Researcher: How does the starting nanobody sit on its target, a PqqD family protein from Hyphomicrobiales?

Target: MKLAPTAAFRAMGDEGVILMTDSGQIYSTNPSGTAFIRQITVGRSVAEAVSAVLDEFDVREDVLLADLEELVAFLEAEGVVVTAGS

Starting nanobody: QVQLQESGGGLVQAGGSLRLSCTVSGRAWSPLNEGWFRQAAGKGREFVAAMYIMSDINYHTDSVKGRFTISKDSAKNTMYLQMNSLKPEDTAVYYCAHWIPGRNGIMQKAFENWGQGTQVTVSS

Predicted complex (target, then binder):
Amino acid sequence: MKLAPTAAFRAMGDEGVILMTDSGQIYSTNPSGTAFIRQITVGRSVAEAVSAVLDEFDVREDVLLADLEELVAFLEAEGVVVTAGS
Amino acid sequence: QVQLQESGGGLVQAGGSLRLSCTVSGRAWSPLNEGWFRQAAGKGREFVAAMYIMSDINYHTDSVKGRFTISKDSAKNTMYLQMNSLKPEDTAVYYCAHWIPGRNGIMQKAFENWGQGTQVTVSS
């Protein structure tokens, strides 16, 4: 998984912003979502990114895992990410 | 609901300066991130500069760093982009935006109410 060529991501402080350069849609991300996307931008797998975010944030694991599953689904559905090595 | 209007563009020689303005109407109370974007002919829209309300961080893309300054006058609901030492590659339509900070959701749609923009043309 990696960012689509049309997705521009910026982490600013502990929050993030995504601009879809083709549609103009802007998304914002909270600290855990930002941390996940940062892991993807440095070439980590989904599993590695999930593990890193779980280690970084002191929240209920079941809640964070559900949020990360929703995030991955949303990133894919909006075309923010593409399959790496396809 | 919120309406953004850009102004201050024009034709300018390389090395010149322009100040863009962004006025907001219909704006309800909210602390929002604010910024400038641009789109050159045949290219996608890109970030230029932003002010982040929650973290007090100003962002500038590398190609404009040191030449462009973002600021605002909250009493007038107006944001500015001061552009100095302009180059032909700065030629684009410039847009302002404001968007919901990251907060309670892991990811959310935050803005898509783009205005018409203001054209900046830098001749050599």

Modeller: Its CDR3 loop pairs backbone to backbone with the target's strand at I26 and S28, while the binder's I106 and M107 lie against the helices around target L71. CDR2 covers target M12, and the framework reaches target L19 and I26. Numbering runs sequentially along each chain, with no antibody scheme. All structures and binding effects here are computed, not measured.

Researcher: The first candidate makes two binder replacements, G102→A and A110→P. What changes?

Modeller: G102 hydrogen-bonds through its backbone to target E15, and A110 pairs with target I26. Predicted binding is much weaker. A102 rests against target S28, T29 and N30, and both backbone bonds disappear. Proline has no amide hydrogen for strand pairing, making it the likelier cause, though neither replacement is isolated.

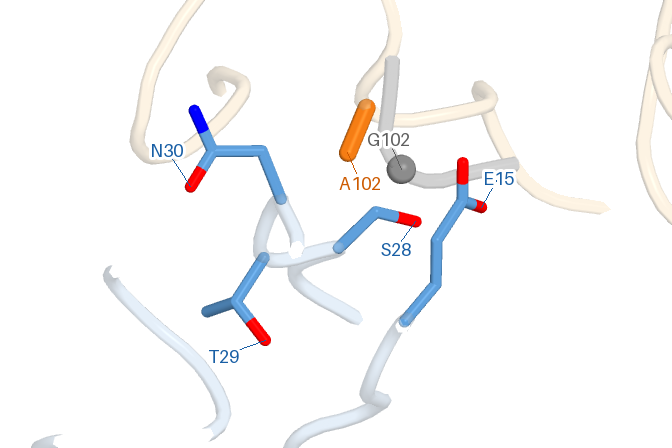
G102→A near target E15, S28, T29 and N30, with old side chains gray, new ones orange and target residues blue. Throughout, dashed lines are the polar contacts of just the one model drawn; the text goes by what most predictions agree on, which may be fewer bonds.

Researcher: What about S55→A with R103→K?

Modeller: S55 in CDR2 has no lasting target contact, and R103 only grazes target N30. The candidate ranks far lower. The new residues behave much like the old, although binder F111 loses its pairing with target I26. The local contacts leave so large a drop unexplained.

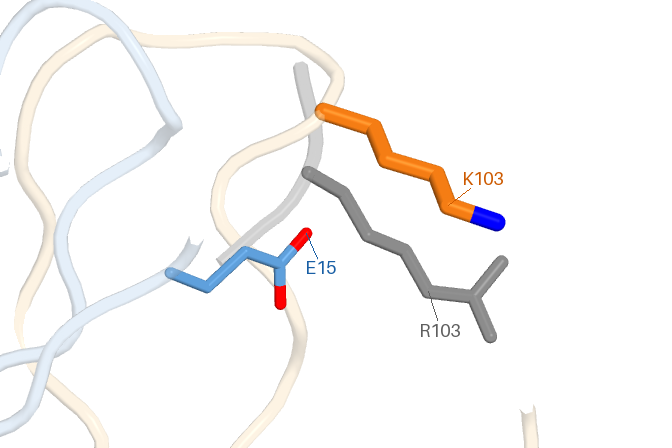
R103→K with target E15.

Researcher: And P101→H with E112→L, both in CDR3?

Modeller: P101 brushes target E15 and S28, while E112 lies against target Q25. The pair is predicted to weaken binding greatly. H101 meets S28, L112 finds no stable partner, and the nanobody shifts, breaking binder I100's bond to S28. Proline may have been holding the loop in shape.

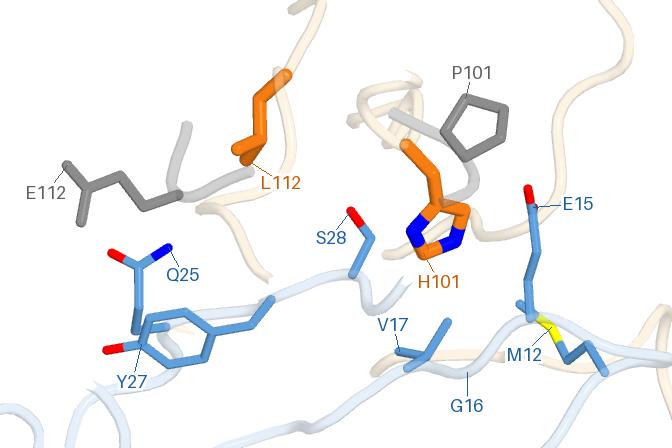
P101→H and E112→L amid target M12, E15, Q25, Y27 and S28.

Researcher: How do S55→T and K109→R fare?

Modeller: S55 is free of the target, whereas K109 lies along target Q25 and Y27. The combination is predicted to be neutral, so the start remains the incumbent. T55 stays unengaged. R109 keeps lysine's contacts and adds a salt bridge to target E78, whose benefit may be offset by exposure to water.

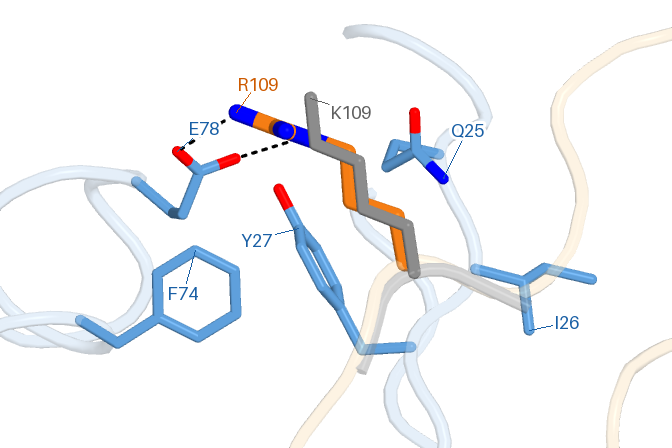
K109→R beside target Q25, Y27 and E78.

Researcher: What happens with Y52→I and S55→N in CDR2?

Modeller: Y52 sits against target M12 and E15, and S55 has no regular partner. Predicted binding is stronger, and this candidate becomes the incumbent. I52 touches the same residues, while N55 makes no persistent contact. A more compact hydrophobic side chain may fit M12 better, but the contacts don't show which replacement helps.

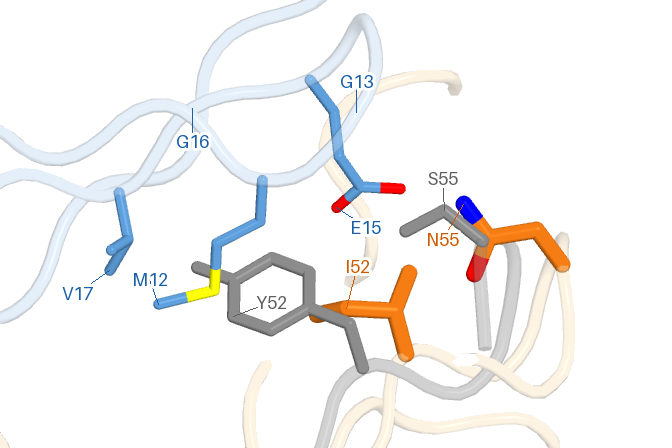
Y52→I and S55→N near target M12, G13 and E15.

Researcher: On that background, what do Y59→Q and E112→M do?

Modeller: Y59 in CDR2 covers target M12 and hydrogen-bonds to the backbone of target G13, while E112 touches target Q25. They are predicted to be strongly deleterious. Q59 disengages, M112 meets target I26, and the binder moves, pulling its F37 off target L19 and I26. The tyrosine ring may help anchor this side.

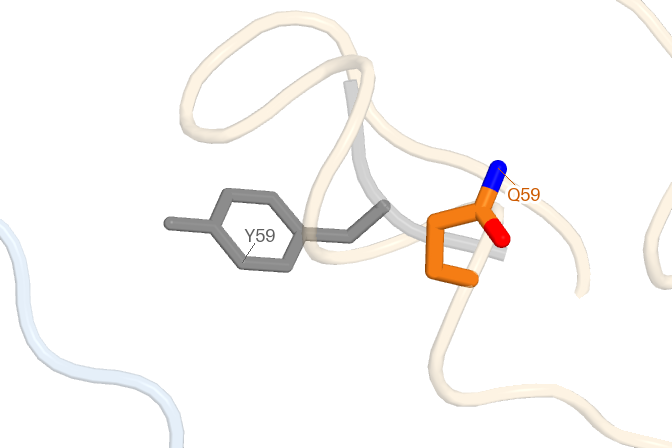
Y59→Q with the two designs superimposed and no target residue near enough to draw.

Researcher: What of P101→Y and F111→G?

Modeller: P101 skims target E15 and S28. F111 pairs with target I26, leans on its side chain and bonds to target Q25. This candidate ranks much lower, with no reliable binding arrangement. Losing proline's rigidity and phenylalanine's nonpolar surface together could loosen CDR3.

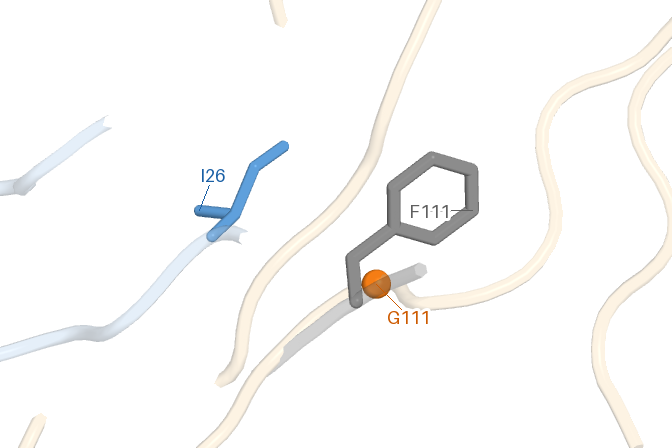
F111→G beside target I26.

Researcher: How about G102→R and F111→L?

Modeller: G102 offers only its backbone to target E15, and F111 holds the strand at target Q25 and I26. These are predicted to strengthen binding, and both join the incumbent. R102 keeps the E15 bond, lies against E15 and target N30, and forms a salt bridge with target D14. L111 retains the I26 contacts, while binder F47 spreads onto target A8, V17 and L19. A positive charge plausibly suits that acidic loop, though leucine may share the credit.

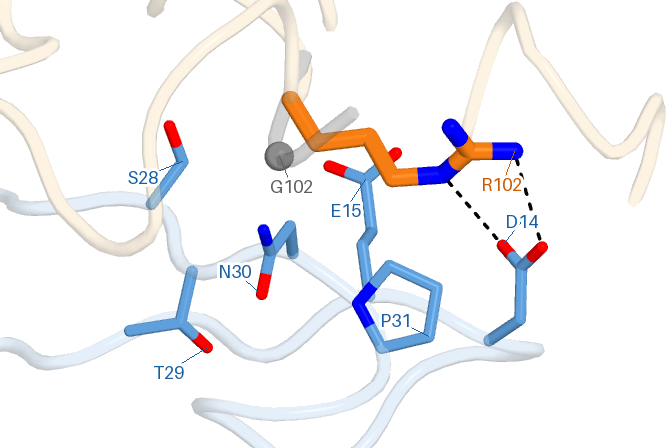
G102→R near target D14, E15 and N30.

Researcher: Next, what about I52→G with P101→N?

Modeller: I52 rests on target M12 and E15, and P101 lightly touches target E15 and S28. Predicted binding is far weaker. G52 hardly reaches M12, N101 settles against S28, and binder N33 loses its bond to E15. Uncovering M12 probably costs something, and releasing the proline may too.

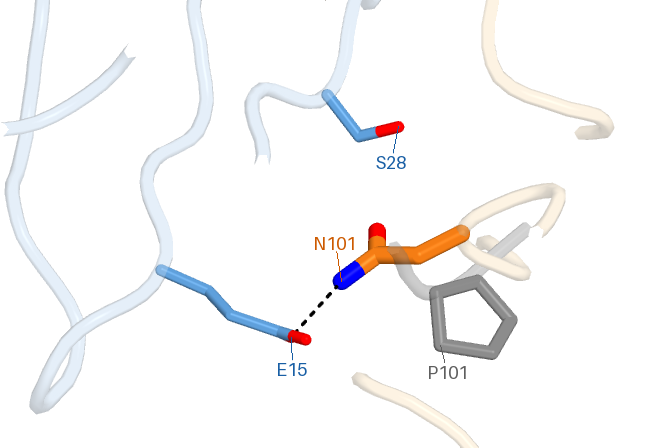
P101→N between target E15 and S28.

Researcher: And Y59→F together with R102→N?

Modeller: In this incumbent, Y59 hydrogen-bonds to target R10 and covers target M12, while R102 engages target D14 and E15. The pair ranks much lower. The binder repositions, placing F59 against target A8, L19 and T21, with N102's backbone bonding to target S28. The missing hydroxyl and charge may both have helped fix its orientation.

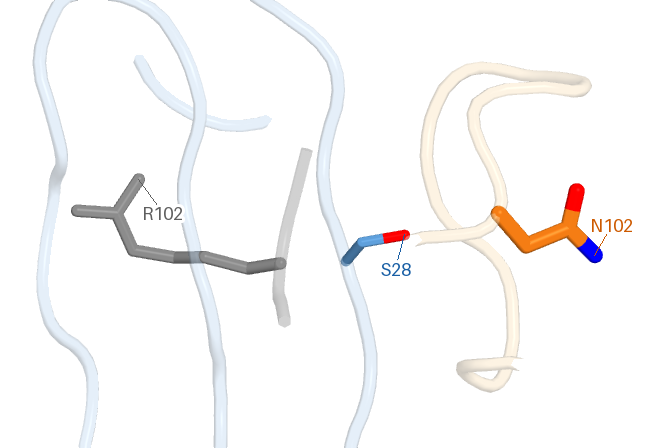
R102→N near target S28, with the two designs superimposed.

Researcher: What follows from G105→W and K109→L?

Modeller: G105 bonds through its backbone to target N30. K109 lies on target Y27 and now bridges to target E78. The replacements are predicted to weaken binding sharply, and no dependable bound structure emerges. Tryptophan may crowd the loop's turn, and leucine cannot make the salt bridge.

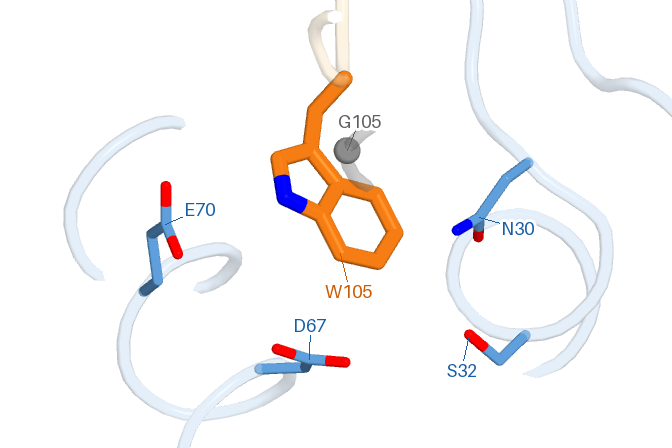
G105→W near target N30, S32, D67 and E70, with the two designs superimposed.

Researcher: How do Y59→E and Q108→S compare?

Modeller: Y59 contacts target R10 and M12, and Q108 bonds to target S28 through both backbone and side chain. Predicted binding is considerably weaker. E59 still touches R10 and M12 but lacks the hydrogen bond, and S108 keeps only the backbone pairing. Both shorter residues may fall short of their bonding partners.

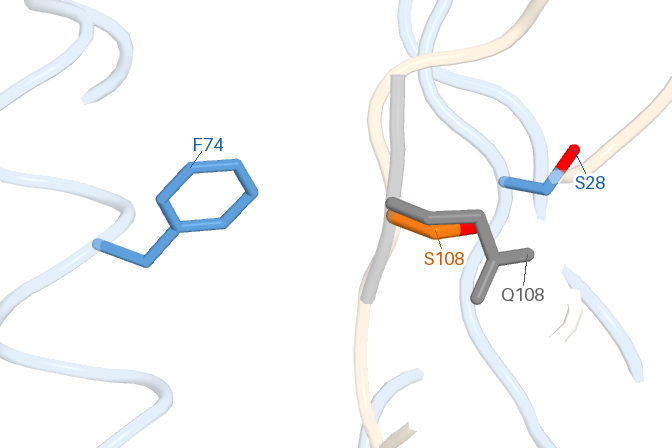
Q108→S with target S28 and F74.

Researcher: What about I106→N and K109→E?

Modeller: I106 pairs with target N30 and nestles among target G33, D67, L68 and L71, while K109 meets target Y27 and E78. These are predicted to be highly deleterious, leaving the binder's placement uncertain. Asparagine probably suits the leucine-lined pocket poorly, and glutamate would face a like charge at E78.

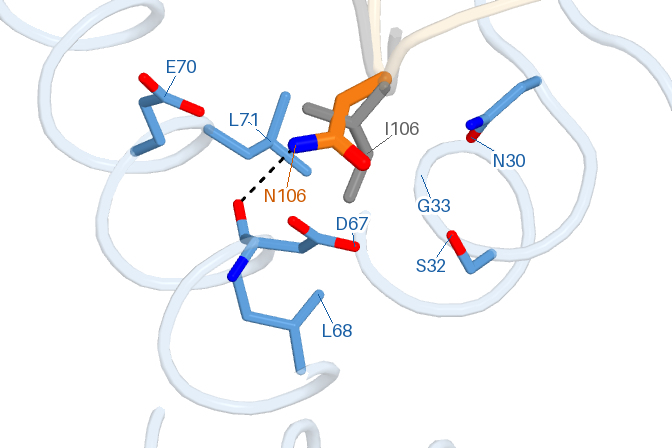
I106→N among target N30, G33, D67, L68 and L71.

Researcher: And W99→M with I106→Y?

Modeller: W99 in CDR3 covers target V17 and I26, and I106 occupies the pocket between the helices. The candidate ranks far below the incumbent, without a trustworthy bound structure. Methionine offers less flat surface than tryptophan, and tyrosine may be too bulky for the pocket.

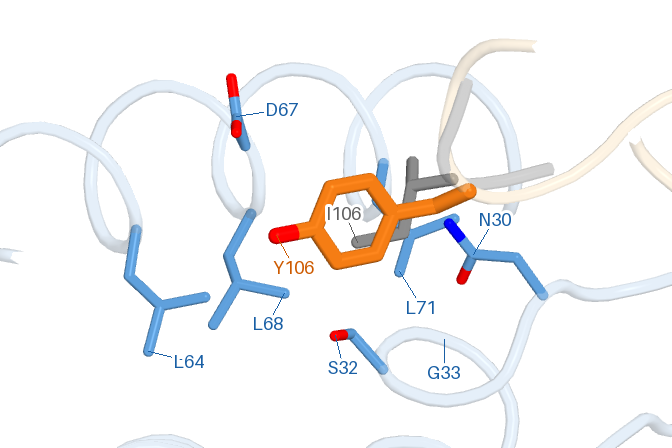
I106→Y among target G33, L64, D67, L68 and L71.

Researcher: What do K109→R and L111→R give?

Modeller: K109 contacts target Y27 and E78, and L111 pairs with and leans on target I26. Predicted binding is much weaker. R109 preserves the salt bridge, but R111 loses hold and the binder shifts. Since R109 appeared in a neutral candidate earlier, a charge beside hydrophobic I26 is the likelier problem.

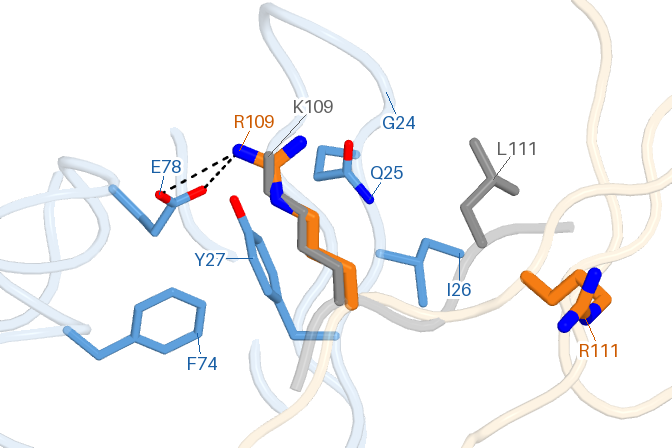
K109→R and L111→R near target Q25, I26, Y27 and E78.

Researcher: What about G105→I with I106→N?

Modeller: Both original residues bond to target N30 through their backbones, and I106 also reaches target L68 and L71. The pair is predicted to weaken binding greatly. The backbone bonds survive, and N106 adds hydrogen bonds to target N30, S32, G33 and D67 but loses L68. Those bonds may not repay burying a polar group, and I105 may strain the turn.

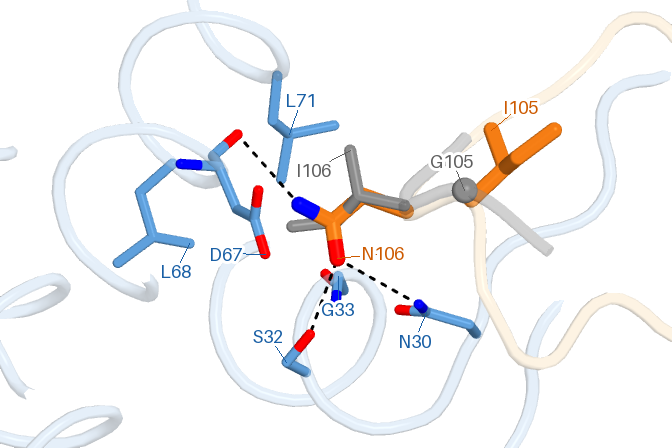
I106→N and G105→I near target N30, S32, G33, D67 and L68.

Researcher: Which design ranks highest overall?

Modeller: The one carrying Y52→I, S55→N, G102→R and F111→L, which is predicted to bind more strongly than the start. Its interface is confidently modelled, and N55 now hydrogen-bonds to target D14.

Final nanobody: QVQLQESGGGLVQAGGSLRLSCTVSGRAWSPLNEGWFRQAAGKGREFVAAMIIMNDINYHTDSVKGRFTISKDSAKNTMYLQMNSLKPEDTAVYYCAHWIPRRNGIMQKALENWGQGTQVTVSS

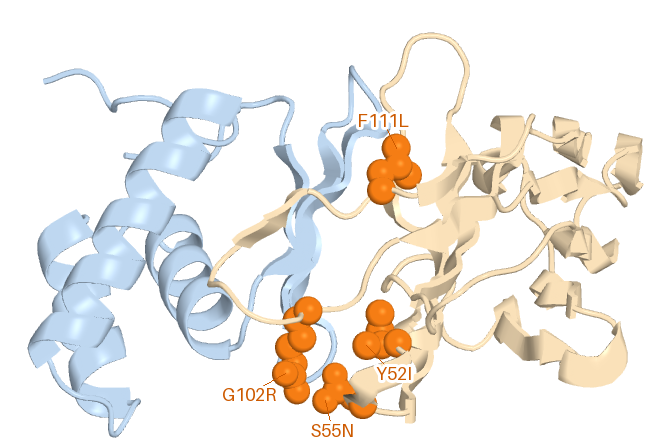
The final complex, with the target pale blue, the binder pale orange and side chains that differ from the start as orange spheres.

Researcher: So what does this target want from a binder?

Modeller: The predictions favor a CDR3 whose Q108, A110 and L111 pair with the target's strand at S28 and I26. They favor hydrophobic side chains throughout the core: binder I106 and M107 against the helices, W99 and L111 over target I26, I52 on target M12, and framework F37 and F47 around target L19. At the edges, they favor positive charges at binder 102 and 109, facing target D14 and E78, and tyrosine at binder 59 beside target R10.

They disfavor proline at binder 110, polar or oversized residues at 106, glycine or arginine at 111, bulk at 105, and replacing P101 or E112. Because every candidate combines replacements, these single-position preferences remain inferences.